Substitutions in a minibinder against a head-to-tail stopper

The target is the head-to-tail stopper from Caudoviricetes.

Target sequence: MLPSFATQEITVVRPVWTTDARGNRKADYGAGATRVVVPGCSVQPGASPEMVPDGRATVTIRWTVLAPPSVVVEAADAVEYRGRLYKVDGEPLVWDSPTGALDHVALFLIDWK

Starting binder sequence: SEAERLVRESQRLLRRVERKVRRTGSRKAERILAAGEAQLNFAQQMLAHPGYIEHGKEMLRDVIAPAKATLAN

Modelled complex:
Amino acid sequence: MLPSFATQEITVVRPVWTTDARGNRKADYGAGATRVVVPGCSVQPGASPEMVPDGRATVTIRWTVLAPPSVVVEAADAVEYRGRLYKVDGEPLVWDSPTGALDHVALFLIDWK
Amino acid sequence: SEAERLVRESQRLLRRVERKVRRTGSRKAERILAAGEAQLNFAQQMLAHPGYIEHGKEMLRDVIAPAKATLAN
Repeated sequence: MLPSFATQEITVVRPVWTTDARGNRKADYGAGATRVVVPGCSVQPGASPEMVPDGRATVTIRWTVLAPPSVVVEAADAVEYRGRLYKVDGEPLVWDSPTGALDHVALFLIDWK
Repeated sequence: SEAERLVRESQRLLRRVERKVRRTGSRKAERILAAGEAQLNFAQQMLAHPGYIEHGKEMLRDVIAPAKATLAN
């Protein structure tokens, strides 16, 4: 459980799935999406990536969220923070502290493509 | 103090992880770096609260171990 001064919150947004005119499934994060507020977070700035030596495109992590261990984030979920919607980069990272006192999940929020 | 040592060690290791990210473009290493920087900042907040000093040290050890593992591969 994170310390009590971790007082920020995020919203996990689970999309509804629709089918476009070509028959492809699309995630819709609009008004019909399920929204779950997750309190007790510490939201930290992400590092801006620098150009890598081989010229590969990089992904900018805008926010790193330290969330309570009870948070549920599924593969297609997005995160809303301070009025903006972000994609979650990769799988949530589970951190188990040796004593259990600092268990948390790290979420990496990136700009929506 | 031990807390100060752990902060300095964490900072040193994360700078090395950052250099590895710049050299290799590894997204796994980039996520470890981002988590470690966030954890370092949060640990320093804990160290500023007397009731959380030992929690701060514990989180700093959680920064150090994954950073070392990242640098080893």

Every structure and every effect on binding described here is a computational prediction, not a measurement.

Trial 1. Computed for R27E + R31E: much weaker binding than the starting design. Both arginines sit on binder helix 2 and form salt bridges with target D89, while R27 also lies against target V59 and R31 against target F108. With two glutamates, the binder has no reliable placement. The likely cause is attraction to the aspartate turning into repulsion, though the two substitutions cannot be weighed separately.

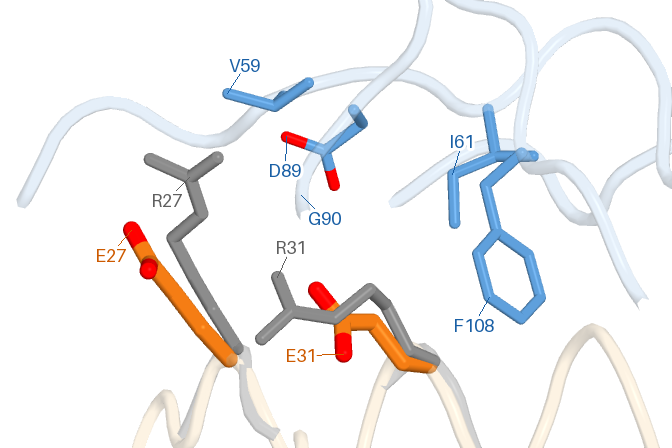
R27E + R31E laid onto the earlier design's pose near target V59, D89 and F108, with old side chains gray, new ones orange and target residues blue. Throughout, dashed lines are the polar contacts of just the one model drawn; the description keeps to bonds found in a majority of the models.

Trial 2. Scored A35Q. Predicted verdict: loss. Alanine and glutamine at this helix 2 position both touch target F108, but with glutamine, binder A38 and Q39 come away from target L66. The longer side chain probably props the helix off the target's strands.

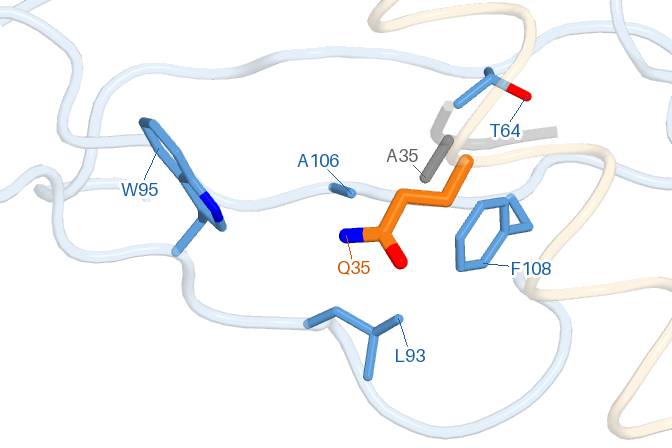
A35Q beside target W95, A106 and F108.

Trial 3. A38V on the target: a large predicted impairment. Binder A38, a turn further along helix 2, nestles among target Q44, T64 and L66. The valine variant finds no dependable binding position, which suggests that the helix lies too close here to take a branched side chain comfortably.

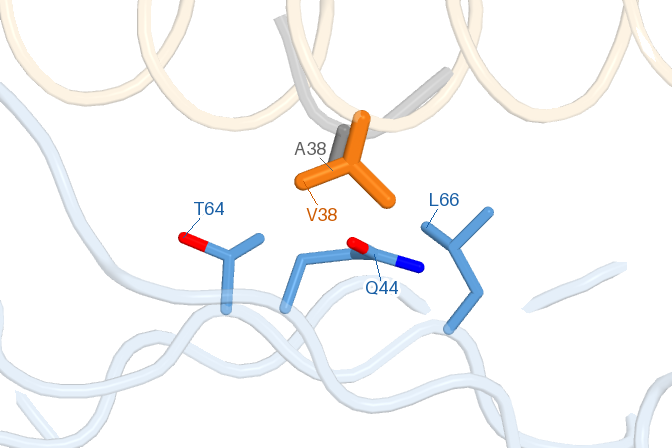
A38V among target Q44, T64 and L66.

Trial 4. Computed for E30Q: tighter binding to the target. The glutamate on helix 2 rests against target I61. Glutamine keeps that contact and adds a hydrogen bond to the backbone of target V59. An amide can donate a hydrogen bond where a carboxylate cannot, and it is cheaper to shield from water, either of which could explain the gain. E30Q is carried forward in the running best.

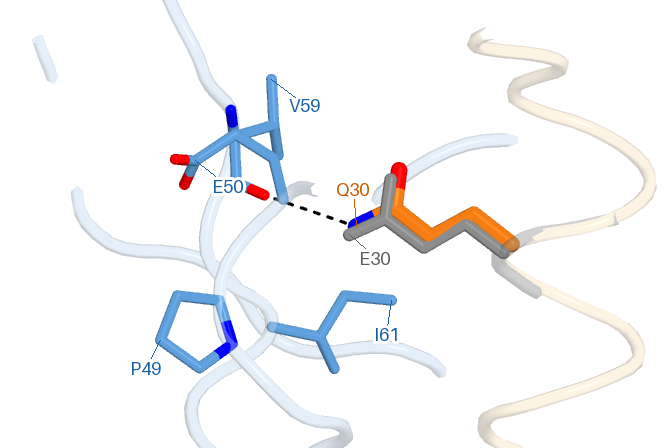
E30Q with target P49, V59 and I61.

Trial 5. Scored R27P + M46V. Predicted verdict: heavy loss. In the running best, R27 pairs with target D89, and M46, at the far end of helix 2, lies against target P3, F5 and L102. The variant cannot be placed with confidence. Proline removes the charge and may disturb the helix, while valine lacks methionine's reach, so either or both could be responsible.

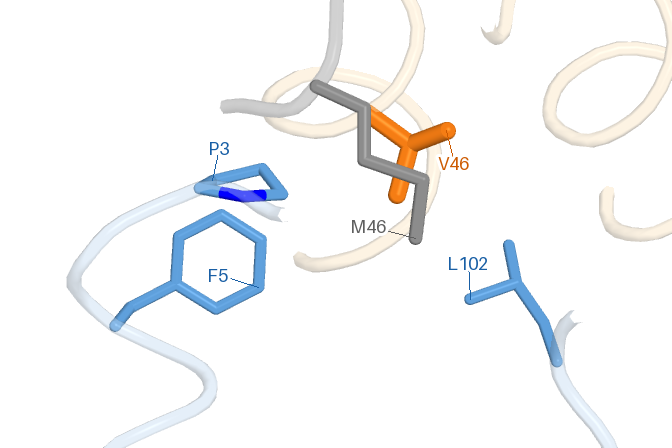
M46V with target P3, F5 and L102.

Trial 6. A34V + Q39A on the target: probable impairment, as modelled. On helix 2, V34 keeps alanine's contact with target F108 and adds target A47 and I61. Binder Q39 has been touching target L66 and W95 and hydrogen bonding to target H104, whereas A39 only grazes L66. Binder R31 trades its salt bridge for hydrogen bonds to the target backbone, and binder R27 and Q30 lose their packing on target V59 and I61. The new contacts apparently fail to cover the losses, but neither substitution can be singled out.

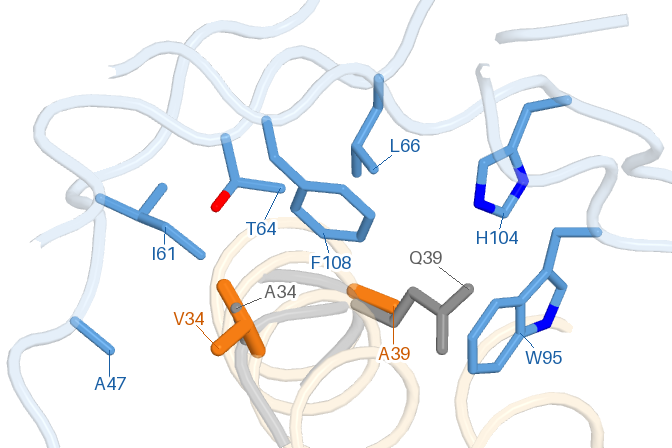
A34V + Q39A with target A47, I61, L66, H104 and F108.

Trial 7. Computed for A38R: far weaker binding to the target. Alanine's close fit against target Q44, T64 and L66 gives way to a complex with no trustworthy arrangement. As with valine, crowding is the likely reason, here with a charge to accommodate as well.

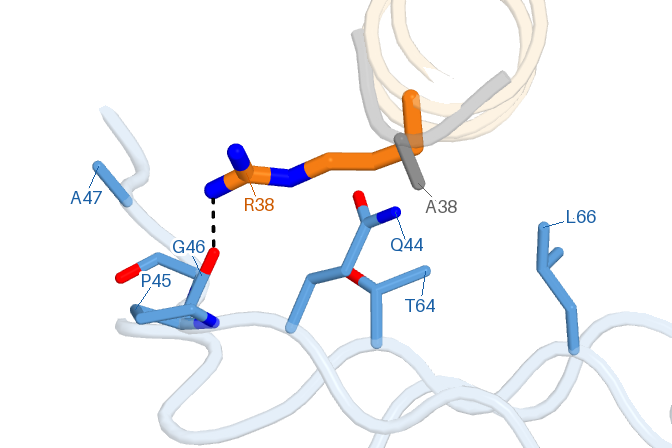
A38R near target Q44, A47, T64 and L66.

Trial 8. Scored A35K. Predicted verdict: large loss. Lysine reaches beyond target F108 to L93 and A106, but binder Q39 loses target W95 and binder Y52 loses its hydrogen bond to target S4. As with glutamine, a longer side chain at position 35 seems to unseat other parts of the interface, even when it touches more of the target itself.

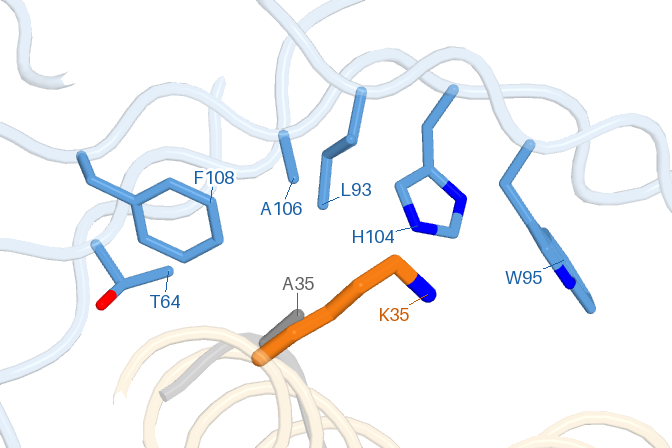
A35K with target L93, W95, A106 and F108.

Trial 9. M46N on the target: severe impairment expected. Methionine spans target P3, F5 and L102, whereas asparagine reaches only P3. The hydrogen bond from binder Y52 to the backbone of target S4 also goes. A short, polar side chain is probably poor cover for this greasy patch of target loops.

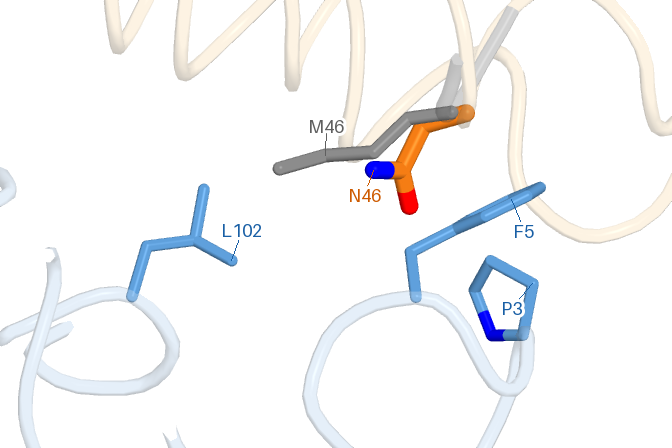
M46N beside target P3, F5 and L102.

Trial 10. Computed for A38T + Q45E: weaker binding to the target. Both helix 2 positions keep their partners, T38 on target Q44, T64 and L66, and E45 on target F5. Binder Y52 again loses its bond to the backbone of target S4. Extra bulk at 38 would fit the earlier results, but the new charge at 45 may matter too, and the contacts do not settle it.

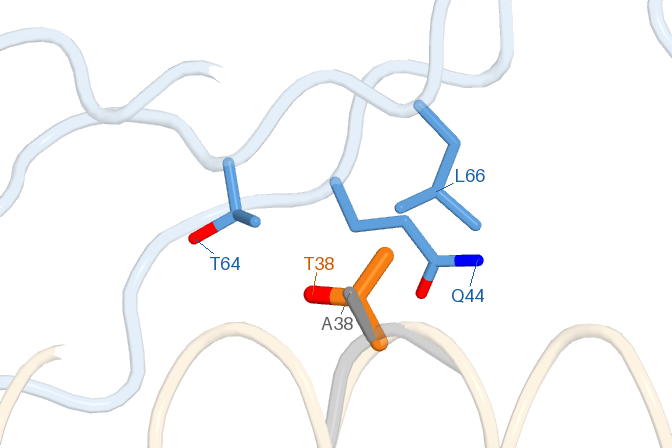
A38T among target Q44, T64 and L66.

Trial 11. Scored R27L. Predicted verdict: loss. Arginine's salt bridge to target D89 and its contact with target V59 both vanish, and leucine makes no lasting contact in their place. Binder Q30 also slips off target I61, and binder F42 off target L2. Leucine suits helices well, so the missing length and positive charge are the likelier explanation.

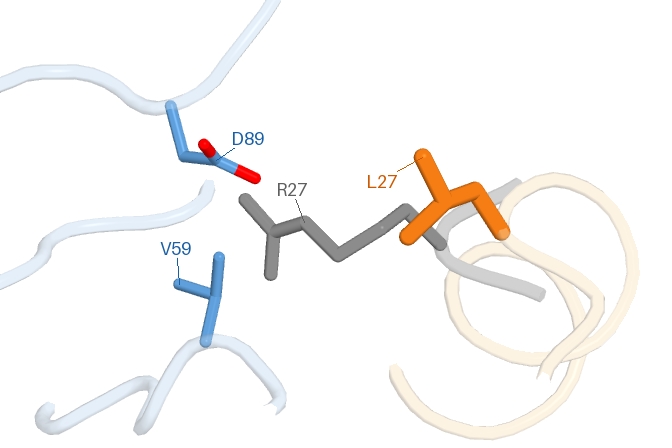
R27L with target V59 and D89.

Trial 12. Q39A + M59F on the target: a large computed impairment. Alanine at 39 again gives up target W95 and the hydrogen bond to target H104, barely reaching target L66. On helix 3, M59 touches target L102, and phenylalanine extends that to L66 and H104. The ring thus reaches some of glutamine's former partners without rescuing the design, and whether it does harm of its own is unresolved.

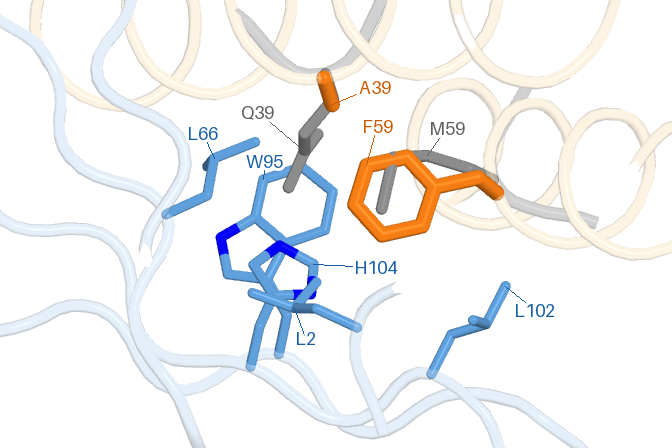
Q39A + M59F with target L66, W95, L102 and H104.

Trial 13. Computed for A29V + H49R: tighter binding to the target. Position 29 on helix 2 has no stable contact with the target as either residue. Position 49, in the loop after that helix, leans on target F5 both before and after, and binder Y52 loses its bond to the backbone of target S4. The contacts do not explain the gain, and neither substitution can claim it alone. Both join E30Q in the running best.

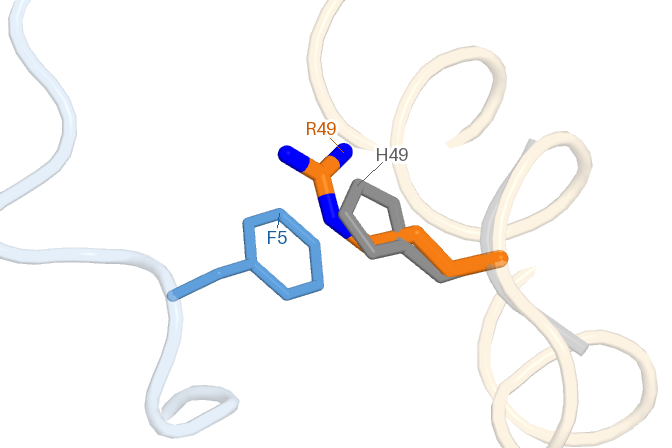
H49R beside target F5.

Trial 14. Scored Q39Y + M46I. Predicted verdict: loss. Tyrosine keeps target L66, W95 and H104 and adds L102, but lacks glutamine's hydrogen bond to H104. Isoleucine retains only target F5 from methionine's patch. Binder I32 and D62 gain contacts with target W95, while binder F42, Q45 and Y52 lose contacts with target P3, F5 and S4, respectively. A looser hold on the target's N-terminal loop is a plausible cause, and either substitution could contribute.

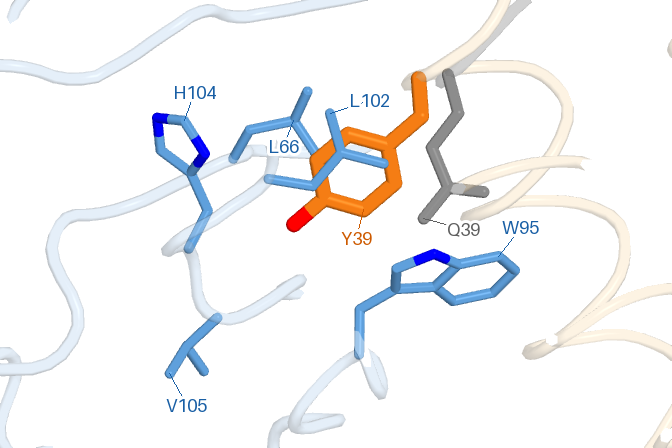
Q39Y with target L66, W95, L102 and H104.

Trial 15. R31K + E58W on the target: major impairment predicted. Lysine preserves the salt bridge to target D89 and the contact with target F108, and adds a bond to the D89 backbone, though it leaves target G90. On helix 3, E58 hydrogen bonds to target S97 and T99 and touches P98 and L102, whereas tryptophan merely rests on target T99 and A101. Losing those polar bonds looks the more drastic change, but the pair does not isolate it.

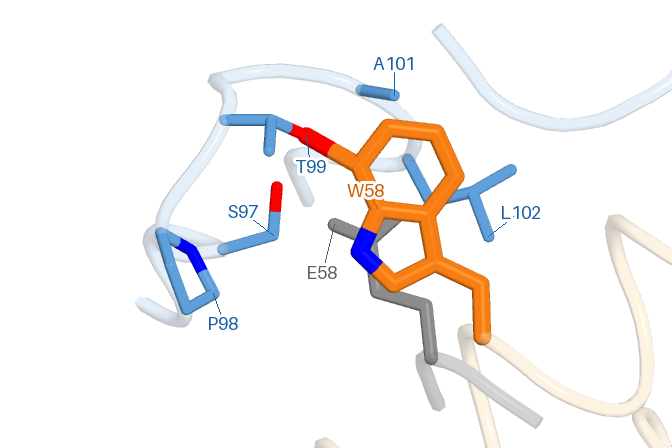
E58W along target S97, P98, T99, A101 and L102.

Trial 16. Computed for D62M: tighter binding to the target. The aspartate on helix 3 only skims target W95, S97 and P98. Methionine settles against them, and binder M59 gains contact with target H104. A flexible, nonpolar side chain probably suits the tryptophan and proline rings better than a short, charged one. D62M goes into the running best.

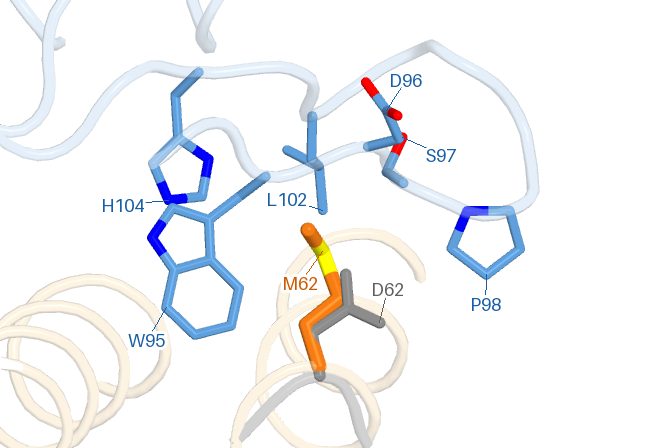
D62M with target W95, S97, P98 and H104.

Trial 17. Scored Q39M. Predicted verdict: neutral. Methionine covers target L66, W95 and H104 as glutamine does, without the hydrogen bond. Binder M62 picks up target L102, while binder M59 loses target H104. This suggests that nonpolar packing by a side chain of similar size can stand in for that bond. The running best keeps Q39.

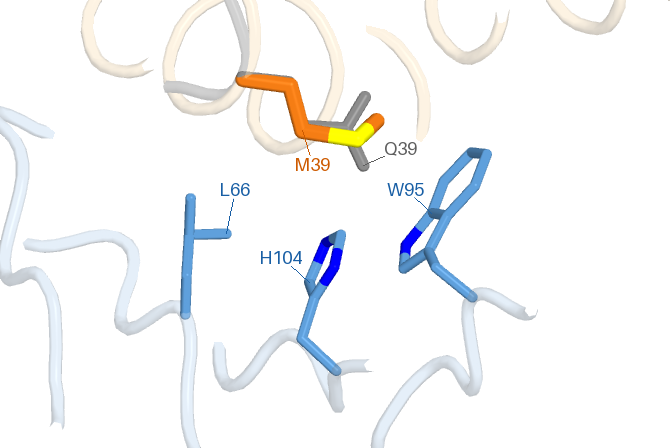
Q39M among target L66, W95 and H104.

Trial 18. R22Q on the target: probably a wash, by prediction. The arginine on helix 1 just brushes target M51 and P53, and the glutamine variant makes a backbone hydrogen bond with target R56. Exchanging these peripheral contacts seems to matter little, and R22 stays.

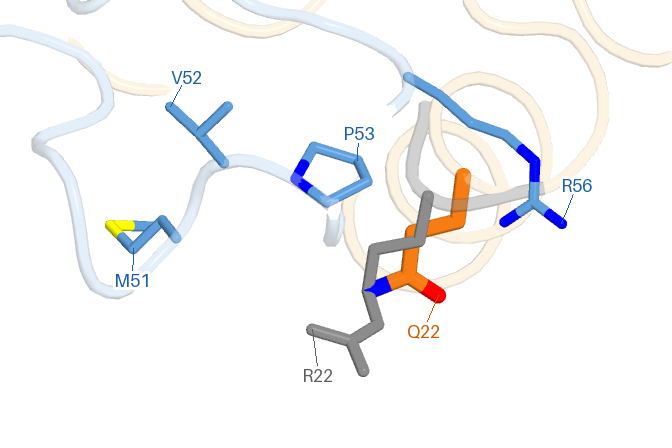
R22Q near target M51, P53 and R56.

Trial 19. Computed for E37R: essentially unaltered binding to the target. Glutamate on helix 2 makes only glancing contact with target A47, and arginine does the same with target A47 and E50. Binder E18 also ends up near the like charge of target E50. Position 37 appears too lightly engaged for a charge reversal to register, and the substitution is not kept.

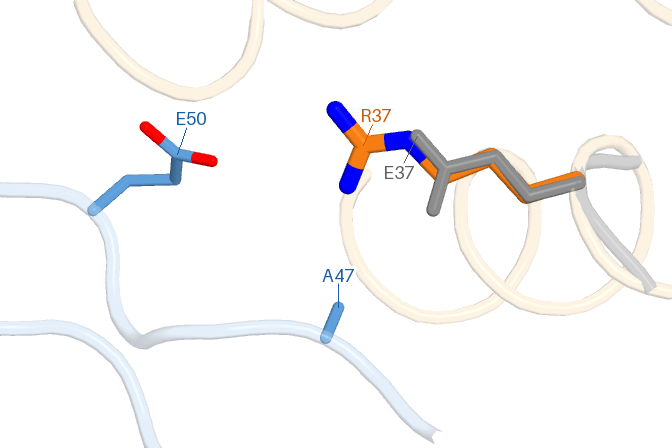
E37R near target A47 and E50.

The overall best carries A29V + E30Q + H49R + D62M. It is predicted to bind far better than the starting design, and its interface is modelled with confidence.

Final binder sequence: SEAERLVRESQRLLRRVERKVRRTGSRKVQRILAAGEAQLNFAQQMLARPGYIEHGKEMLRMVIAPAKATLAN

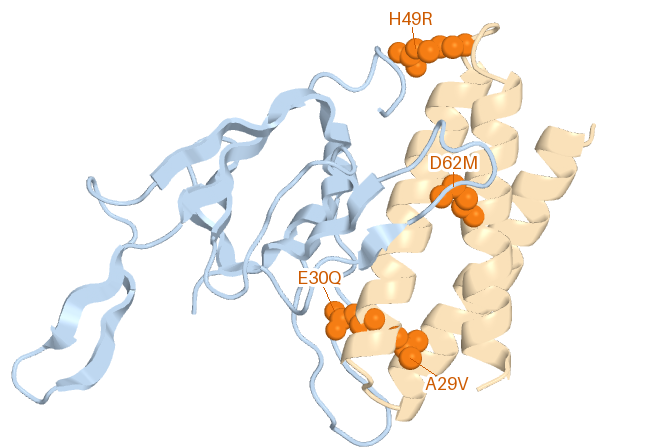
The whole final complex, with the target pale blue, the binder pale orange and the side chains that differ from the start as orange spheres.

The predictions favor a binder whose helix 2 lies close against the target's strands, with alanine at 35 and 38. Every design with a larger residue at either position fares worse. They also favor positive charge facing target D89, supplied by R27 and R31, and glutamine over glutamate at 30, where it bonds to the target backbone. Position 39 does about equally well with glutamine or methionine across target L66, W95 and H104.

Against the target's loops and W95, long nonpolar side chains are preferred: M46 for target P3, F5 and L102, and M62 for target W95 and P98. Binder F42 and Y52 also cover the target's N-terminal loop, although neither is varied, and E58 supplies hydrogen bonds to target S97 and T99. V29 and R49 are supported only as a pair, and positions 22 and 37 tolerate the changes tried. The things to avoid are bulk at 35 or 38, acids facing target D89, loss of the arginine at 27 and a short polar residue at 46. Alanine at 39, branched residues at 46 and tryptophan at 58 also look unfavorable, though that evidence comes only from paired substitutions.